Nanobody mutations against the GAT domain of Target of Myb protein 1

The target was the GAT domain of Target of Myb protein 1 from Dictyostelium discoideum. The site lay across two neighbouring helices and their connecting loop, where exposed hydrophobic side chains sat among polar and charged ones.

Target sequence: SSSQPIKNQEISSIKGSTSVFNEMISFLNVEDEDPQENDLIKELFETCKQSQIRVKEMIESGSTNERDLNVLLKLNDEINNALNDHEACIK

Starting nanobody (VHH) sequence: EVQLVESGGGVVQPGGSLRLSCAASGFTDDKRDDYWYRQAAGIERELIASIYEKGNTLYADSVKGRFTISRDNSENTMYLQMNSLRAEDTGLYYCVKPGPEENDDDEGILILHWGQGTLVTVSS

All structures, and all verdicts on whether a mutation strengthened, weakened or maintained binding, were computed rather than measured. Numbering ran sequentially along each chain, without an antibody scheme.

In the starting model, binder Tyr35, Tyr37, Leu47 and Leu112 gathered around target Leu69 and Leu73. CDR2 met the connecting loop, while CDR3 placed binder Leu110 between the helices. Each design was made from the best design so far, initially this one.

1. The mutations were p.Tyr52Phe and p.Glu53Arg in CDR2 and p.Ile109Phe in CDR3. Tyr52 had rested on target Gly62 and Ile109 on target Gln52; Glu53 had no lasting partner. The design ranked about level with the start and was not kept. Phe52 additionally reached target Leu69, Phe109 added target Asn80, and Arg53 stayed free. Packing lost by binder Tyr37 and Leu110 may have offset these gains.

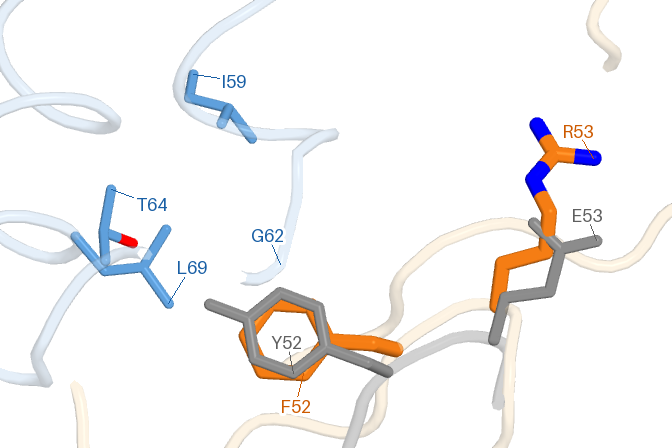
p.Tyr52Phe and p.Glu53Arg near target Gly62 and Leu69, with old side chains gray, new ones orange and target residues blue. Dashes in these pictures mark polar contacts in a single prediction; the text follows the consensus of the predictions, so the two can differ.

2. This design combined p.Leu58Tyr in CDR2 with p.Glu107Tyr and p.Leu110Trp in CDR3. Leu58 had touched target Asn65 and Glu66, and Glu107 nothing consistently. Leu110 had nestled against target Lys56, Ile59 and Asn76, its backbone hydrogen bonding to Asn76 and Asn80. The design was predicted to bind far more weakly. No reliable pose emerged. Tryptophan may have been too bulky for the space between the helices, although its effect was not isolated.

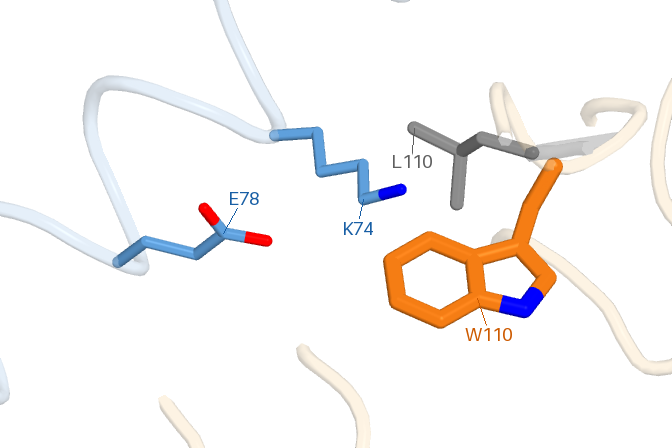
p.Leu110Trp with target Lys74 and Glu78, the old binder overlaid on the new pose.

3. CDR3 received p.Gly108Asp, p.Ile109Gly and p.Leu112Lys. Gly108 had grazed target Lys56, Ile109 had met target Gln52, and Leu112 had lain against target Leu73. By the score, the design was greatly inferior. Its placement was uncertain. One plausible cause was the charge introduced into a leucine-to-leucine contact, since burying a charged group means stripping away its water.

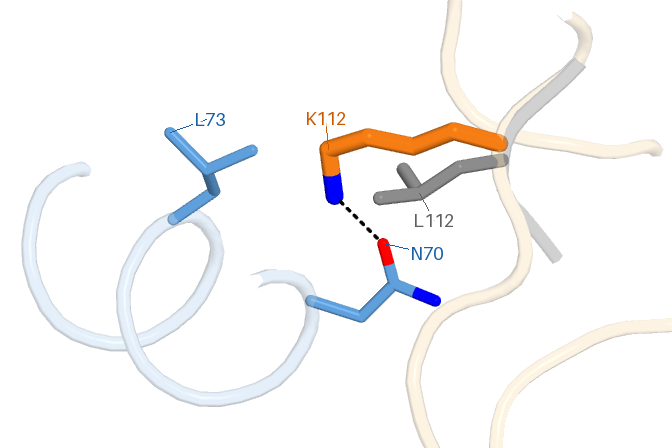
p.Leu112Lys with target Asn70 and Leu73, binders superimposed.

4. Next came p.Leu110Gln, p.Ile111Thr and p.Leu112Thr. Leu110 had sat between the helices and Leu112 on target Leu73, while Ile111 had only brushed target Asn80. The design ranked far worse. It could not be positioned with confidence. Making this whole CDR3 stretch polar probably removed the surface that covered target Ile59 and Leu73.

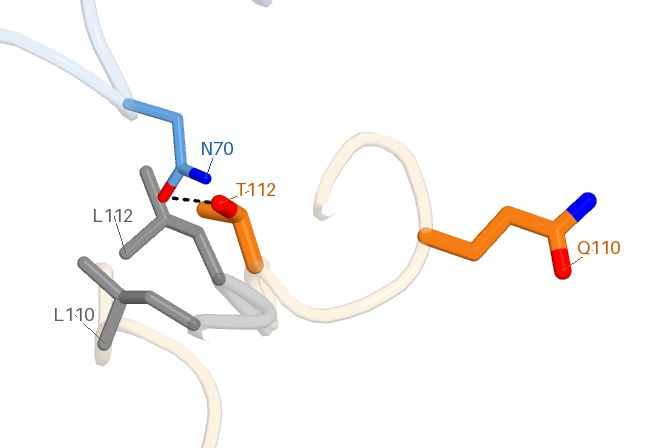
p.Leu110Gln and p.Leu112Thr with target Asn70, binders superimposed.

5. The CDR2 mutations p.Leu58Thr and p.Tyr59Arg accompanied p.Leu110His. Leu58 had contacted target Asn65 and Glu66, Tyr59 had skimmed that glutamate, and Leu110 had bridged target Ile59 and Asn76. Predicted binding was much weaker. The model gave no dependable arrangement. Histidine's flat, polar ring may have been a poor substitute for leucine, though the CDR2 changes could also have contributed.

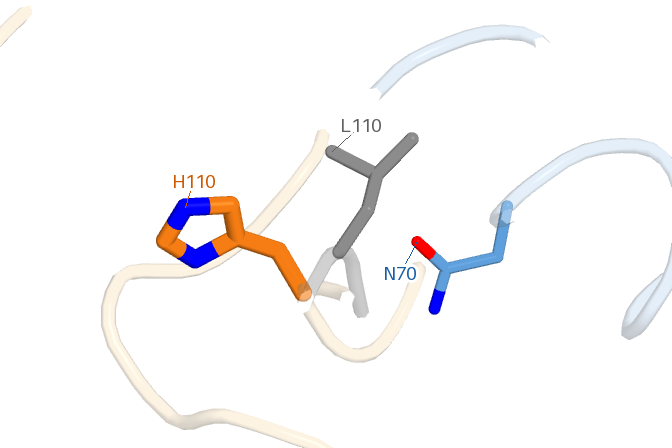
p.Leu110His with target Asn70, binders superimposed.

6. This design carried p.Tyr52Phe, p.Asn103Asp and p.Ile109Lys. Tyr52 had touched target Gly62 and Ile109 target Gln52; Asn103, in CDR3, had no regular contact. The result ranked far below the start, which remained the best design so far. With no trustworthy pose to inspect, the contacts did not explain the loss.

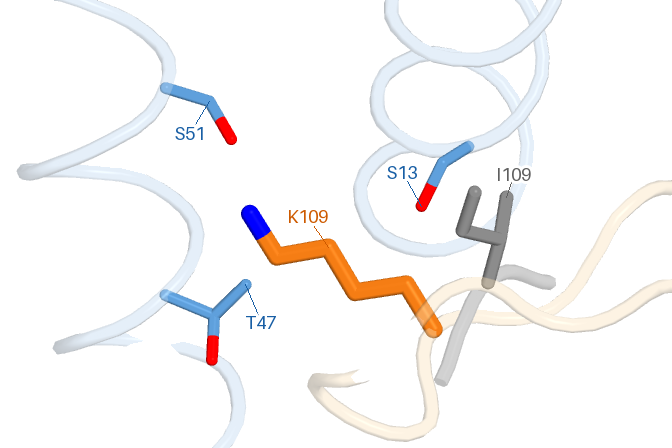
p.Ile109Lys with target Ser13, Thr47 and Ser51, binders superimposed.

7. The mutations were p.Leu58Lys, p.Pro100Ser and p.Gly108Asn. Leu58 had leaned on target Asn65 and Glu66; in CDR3, Pro100 had been unengaged and Gly108 had scarcely reached target Lys56. The design was predicted to bind more tightly, and all three mutations were carried forward. Lys58 hydrogen bonded to the backbone of target Gly62 and Thr64, Asn108 met target Ile53, and Ser100 stayed free. Binder Ser50 also gained hydrogen bonds to target Glu66. Lysine's long reach and amino group plausibly suited the loop's exposed carbonyls, but the credit could not be divided.

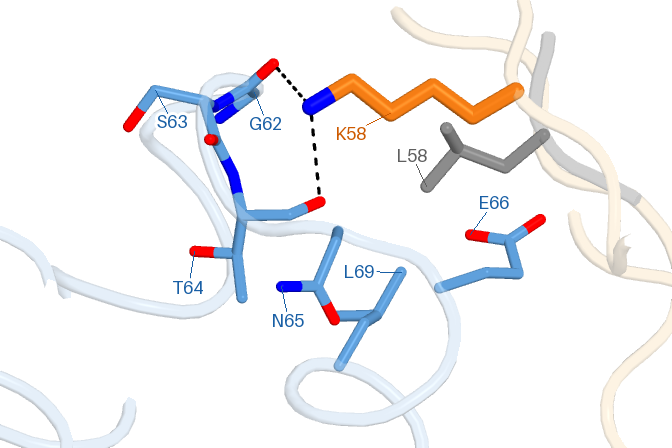
p.Leu58Lys beside target Gly62, Ser63, Thr64, Asn65 and Glu66.

8. Design 7 was given p.Tyr52Trp, p.Tyr59Lys and p.Leu112Tyr. Tyr52 had adjoined target Gly62, Tyr59 had lightly touched target Glu66, and Leu112 had covered target Leu73. The design was far inferior by the score. Its pose was unresolved. Larger rings at binder positions 52 and 112 may have crowded contacts that smaller residues had made comfortably.

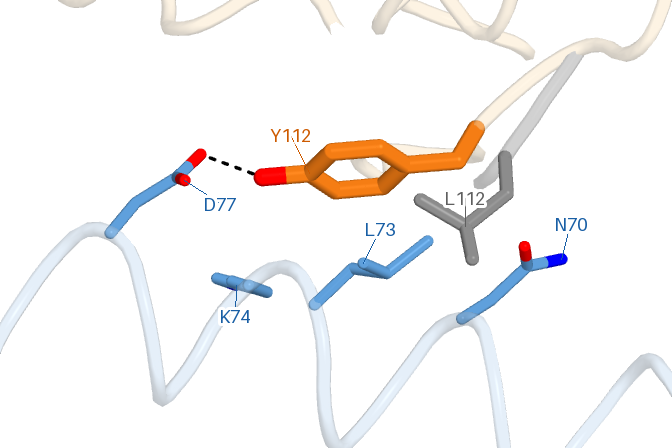
p.Leu112Tyr with target Asn70, Leu73, Lys74 and Asp77, binders superimposed.

9. Design 7 next received p.Tyr52Phe, p.Pro98Ala and p.Ile109Lys. Tyr52 had rested on target Gly62, Pro98 in CDR3 had no stable partner, and Ile109 had only grazed target Gln52 and Asn80. The design ranked better and became the best design so far. Phe52 added target Leu69, while Lys109 lay along target Asn80 and hydrogen bonded to Asn84. Ala98 remained unengaged, binder Lys58 lost its loop hydrogen bonds, and binder Tyr35 left target Leu69. Phenylalanine plausibly suited the leucine, and lysine the polar amides. Yet both had appeared in design 6, so any benefit apparently depended on the surrounding sequence.

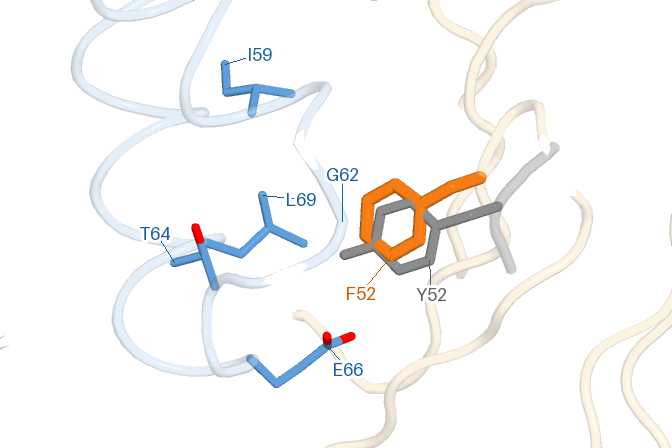
p.Tyr52Phe among target Ile59, Gly62, Thr64, Glu66 and Leu69.

10. CDR1 took p.Asp33Asn and p.Asp34Thr, alongside p.Lys109Arg. Asp33 had skirted target Ile59 and Glu60, Asp34 had been free, and Lys109 had engaged target Asn80 and Asn84. Predicted binding was essentially unchanged, and design 9 was retained. Arg109 made only glancing contacts, without the hydrogen bond, and the new CDR1 residues added nothing. Fresh contacts from binder Asp106 and Asn108 to target Gln52 may have compensated.

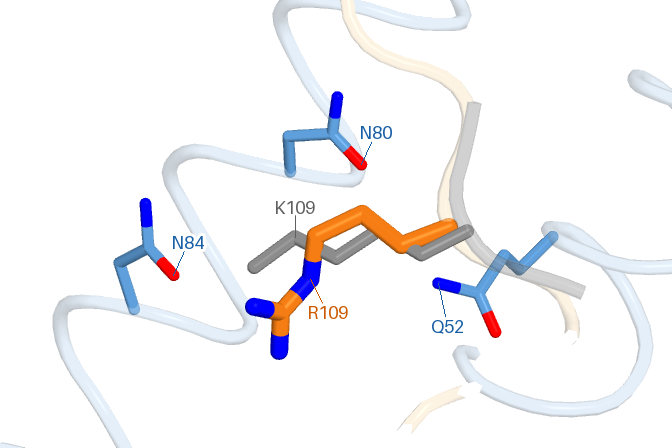
p.Lys109Arg near target Gln52, Asn80 and Asn84.

11. This design combined p.Arg32Gln and p.Tyr35Met in CDR1 with p.Leu112Phe. Arg32 had formed a salt bridge with target Glu60, close to the like-charged target Lys56; Tyr35 and Leu112 had shared target Leu73. The design was comparable by the score and was not adopted. Its pose, however, differed: Met35 touched target Met24, Phe112 met target Ser17, Val20 and Leu44, and Gln32 had no steady partner. The tie therefore did not show that the original site tolerated these mutations.

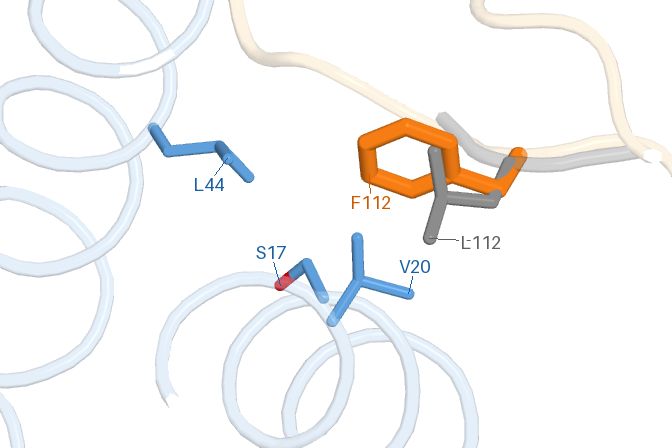
p.Leu112Phe with target Ser17, Val20 and Leu44, binders superimposed.

12. Each CDR changed, through p.Asp33Tyr, p.Ser50Arg and p.Asn108His. Asp33 had brushed target Ile59 and Glu60, Ser50 had hydrogen bonded to target Glu66, and Asn108 had touched target Ile53. The design was predicted to bind much more weakly than design 9. No convincing pose was found. Although arginine can pair with glutamate, it may have lacked room where the small serine had fitted.

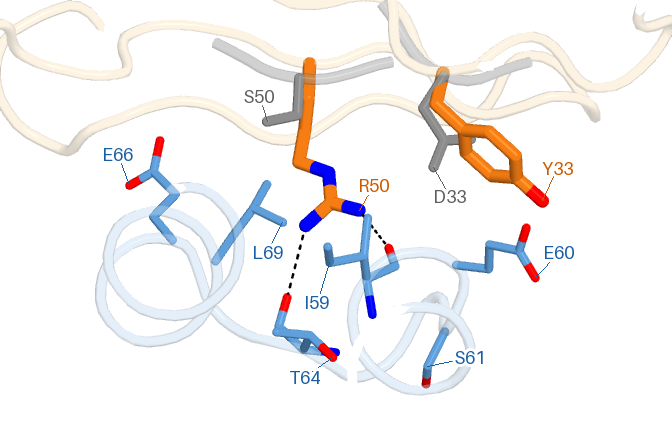
p.Ser50Arg and p.Asp33Tyr near target Ile59, Glu60, Glu66 and Leu69.

13. The mutations were p.Asp33Leu, p.Phe52His and p.Lys58Tyr. Asp33 had lain at the edge of target Ile59 and Glu60, Phe52 on target Gly62 and Leu69, and Lys58 along target Ser63 and Thr64. The design ranked worse. Leu33 met target Glu60, His52 hydrogen bonded to the backbone of target Glu60 and Gly62, and Tyr58 to that of target Glu66. However, binder framework residue Tyr37 lost its hold on target Asn70 and Leu73. Extra contacts around the loop apparently did not repay that loss on the helix.

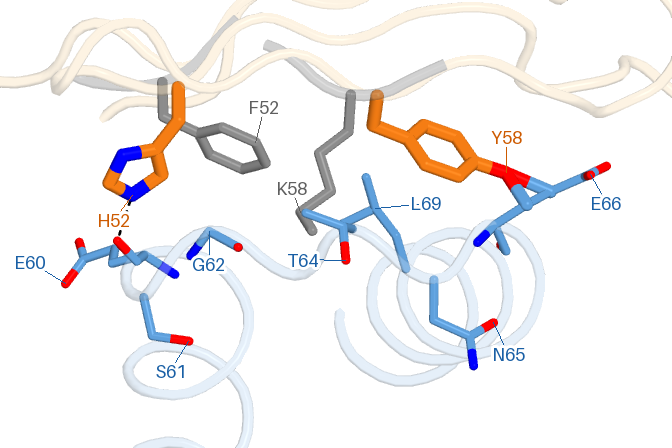
p.Lys58Tyr and p.Phe52His beside target Glu60, Gly62, Thr64, Glu66 and Leu69.

14. This design carried p.Asp33Met, p.Ser50Arg and p.Asp106Ser. Asp33 had marginal contact with target Ile59 and Glu60, Ser50 had bonded to target Glu66, and Asp106 in CDR3 had a salt bridge to target Lys49. By the score, it was greatly inferior. Its position remained doubtful. The recurrence of Arg50 strengthened the suspicion of crowding, though removing the salt bridge could also have mattered.

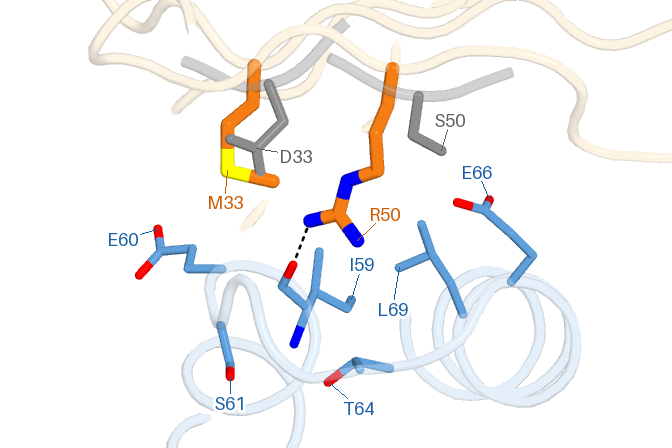
p.Ser50Arg and p.Asp33Met near target Ile59, Glu60, Glu66 and Leu69.

15. Next were p.Tyr35Val, p.Glu107Gln and p.Leu112Arg. Tyr35 and Leu112 had both pressed on target Leu73, while Glu107 had just reached target Lys56. The design ranked far worse. The nanobody could not be placed reliably. Shrinking one partner of target Leu73 and giving another a charge probably disrupted that hydrophobic cluster.

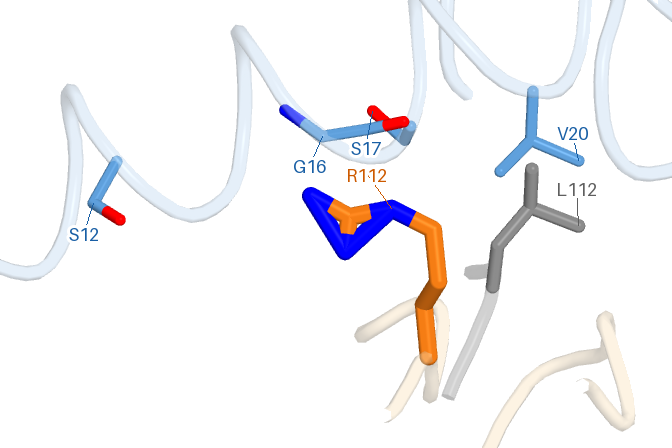
p.Leu112Arg with target Ser12, Gly16, Ser17 and Val20, binders superimposed.

16. The mutations were p.Tyr35Gly, p.Phe52Trp and p.Leu110Ile. Tyr35 had covered target Leu73, Phe52 target Gly62 and Leu69, and Leu110 target Lys56, Ile59 and Asn76. Much weaker binding was predicted, leaving design 9 in place. The pose was again uncertain. Losing one ring, enlarging another or moving the branch point at position 110 could each have spoiled the fit, so isoleucine alone could not be blamed.

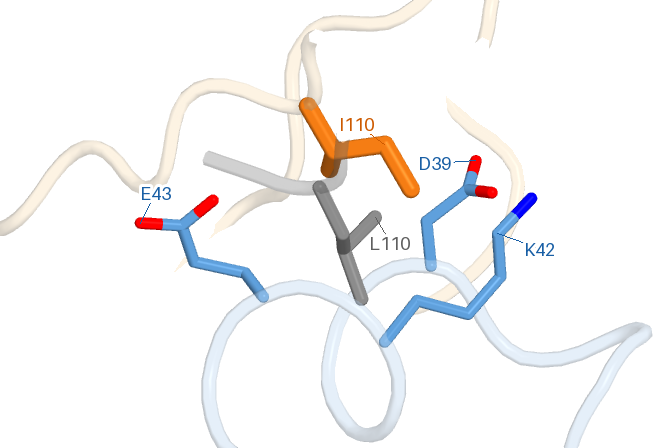
p.Leu110Ile with target Asp39, Lys42 and Glu43, binders superimposed.

17. CDR3 received p.Gly99Ser, p.Asn103Asp and p.Glu107Pro. Gly99 and Asn103 had no persistent contacts, and Glu107 had grazed target Lys56. The design was superior to design 9 by the score and was kept. Ser99 and Asp103 stayed free, and Pro107 likewise only grazed that lysine. Elsewhere, binder Asp106 gained a hydrogen bond to target Gln52 and binder Lys58 reached target Glu66, while binder Ser50 and Leu110 gave up some contact. Replacing glycine and introducing proline may have stiffened CDR3 favorably, but direct contacts did not explain the gain.

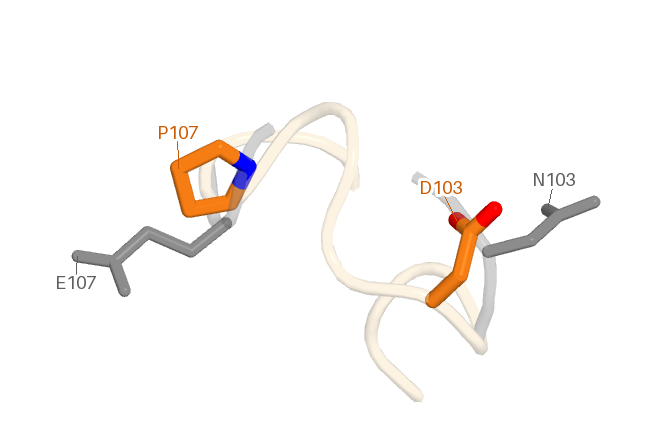
p.Glu107Pro and p.Asn103Asp, with no target residue near enough to draw.

Design 17 was the best overall, with a confidently modelled interface, and was predicted to bind far more tightly than the start. It carried p.Tyr52Phe, p.Leu58Lys, p.Pro98Ala, p.Gly99Ser, p.Pro100Ser, p.Asn103Asp, p.Glu107Pro, p.Gly108Asn and p.Ile109Lys.

Final sequence: EVQLVESGGGVVQPGGSLRLSCAASGFTDDKRDDYWYRQAAGIERELIASIFEKGNTKYADSVKGRFTISRDNSENTMYLQMNSLRAEDTGLYYCVKASSEEDDDDPNKLILHWGQGTLVTVSS

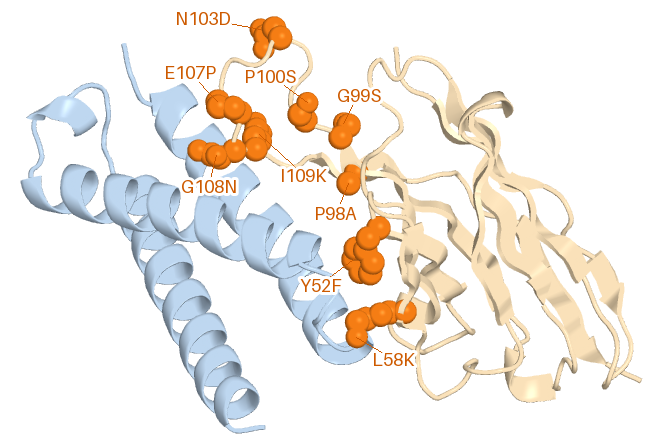
The final complex, with the target pale blue, the binder pale orange and side chains differing from the start as orange spheres.

The predictions favored a binder that kept its hydrophobic centre. Binder Leu110 sat against target Ile59, with backbone hydrogen bonds to target Asn76 and Asn80. Binder Tyr35, Tyr37 and Leu112 surrounded target Leu73, and binder Leu47 and Phe52 covered target Leu69.

Around that centre, they favored polar side chains of suitable reach: a small Ser50 for target Glu66, Lys58 along the target loop, Asn108 by target Ile53 and Lys109 by target Asn84. Binder Arg32 and Asp106 supplied opposite charges for target Glu60 and Lys49, respectively.

The predictions disfavored designs that replaced Leu110, made position 112 polar or charged, put arginine at 50 or tryptophan at 52, cut Tyr35 down to valine or glycine, or drew Tyr37 off the target helix. Because mutations always came in groups, each preference remained an inference.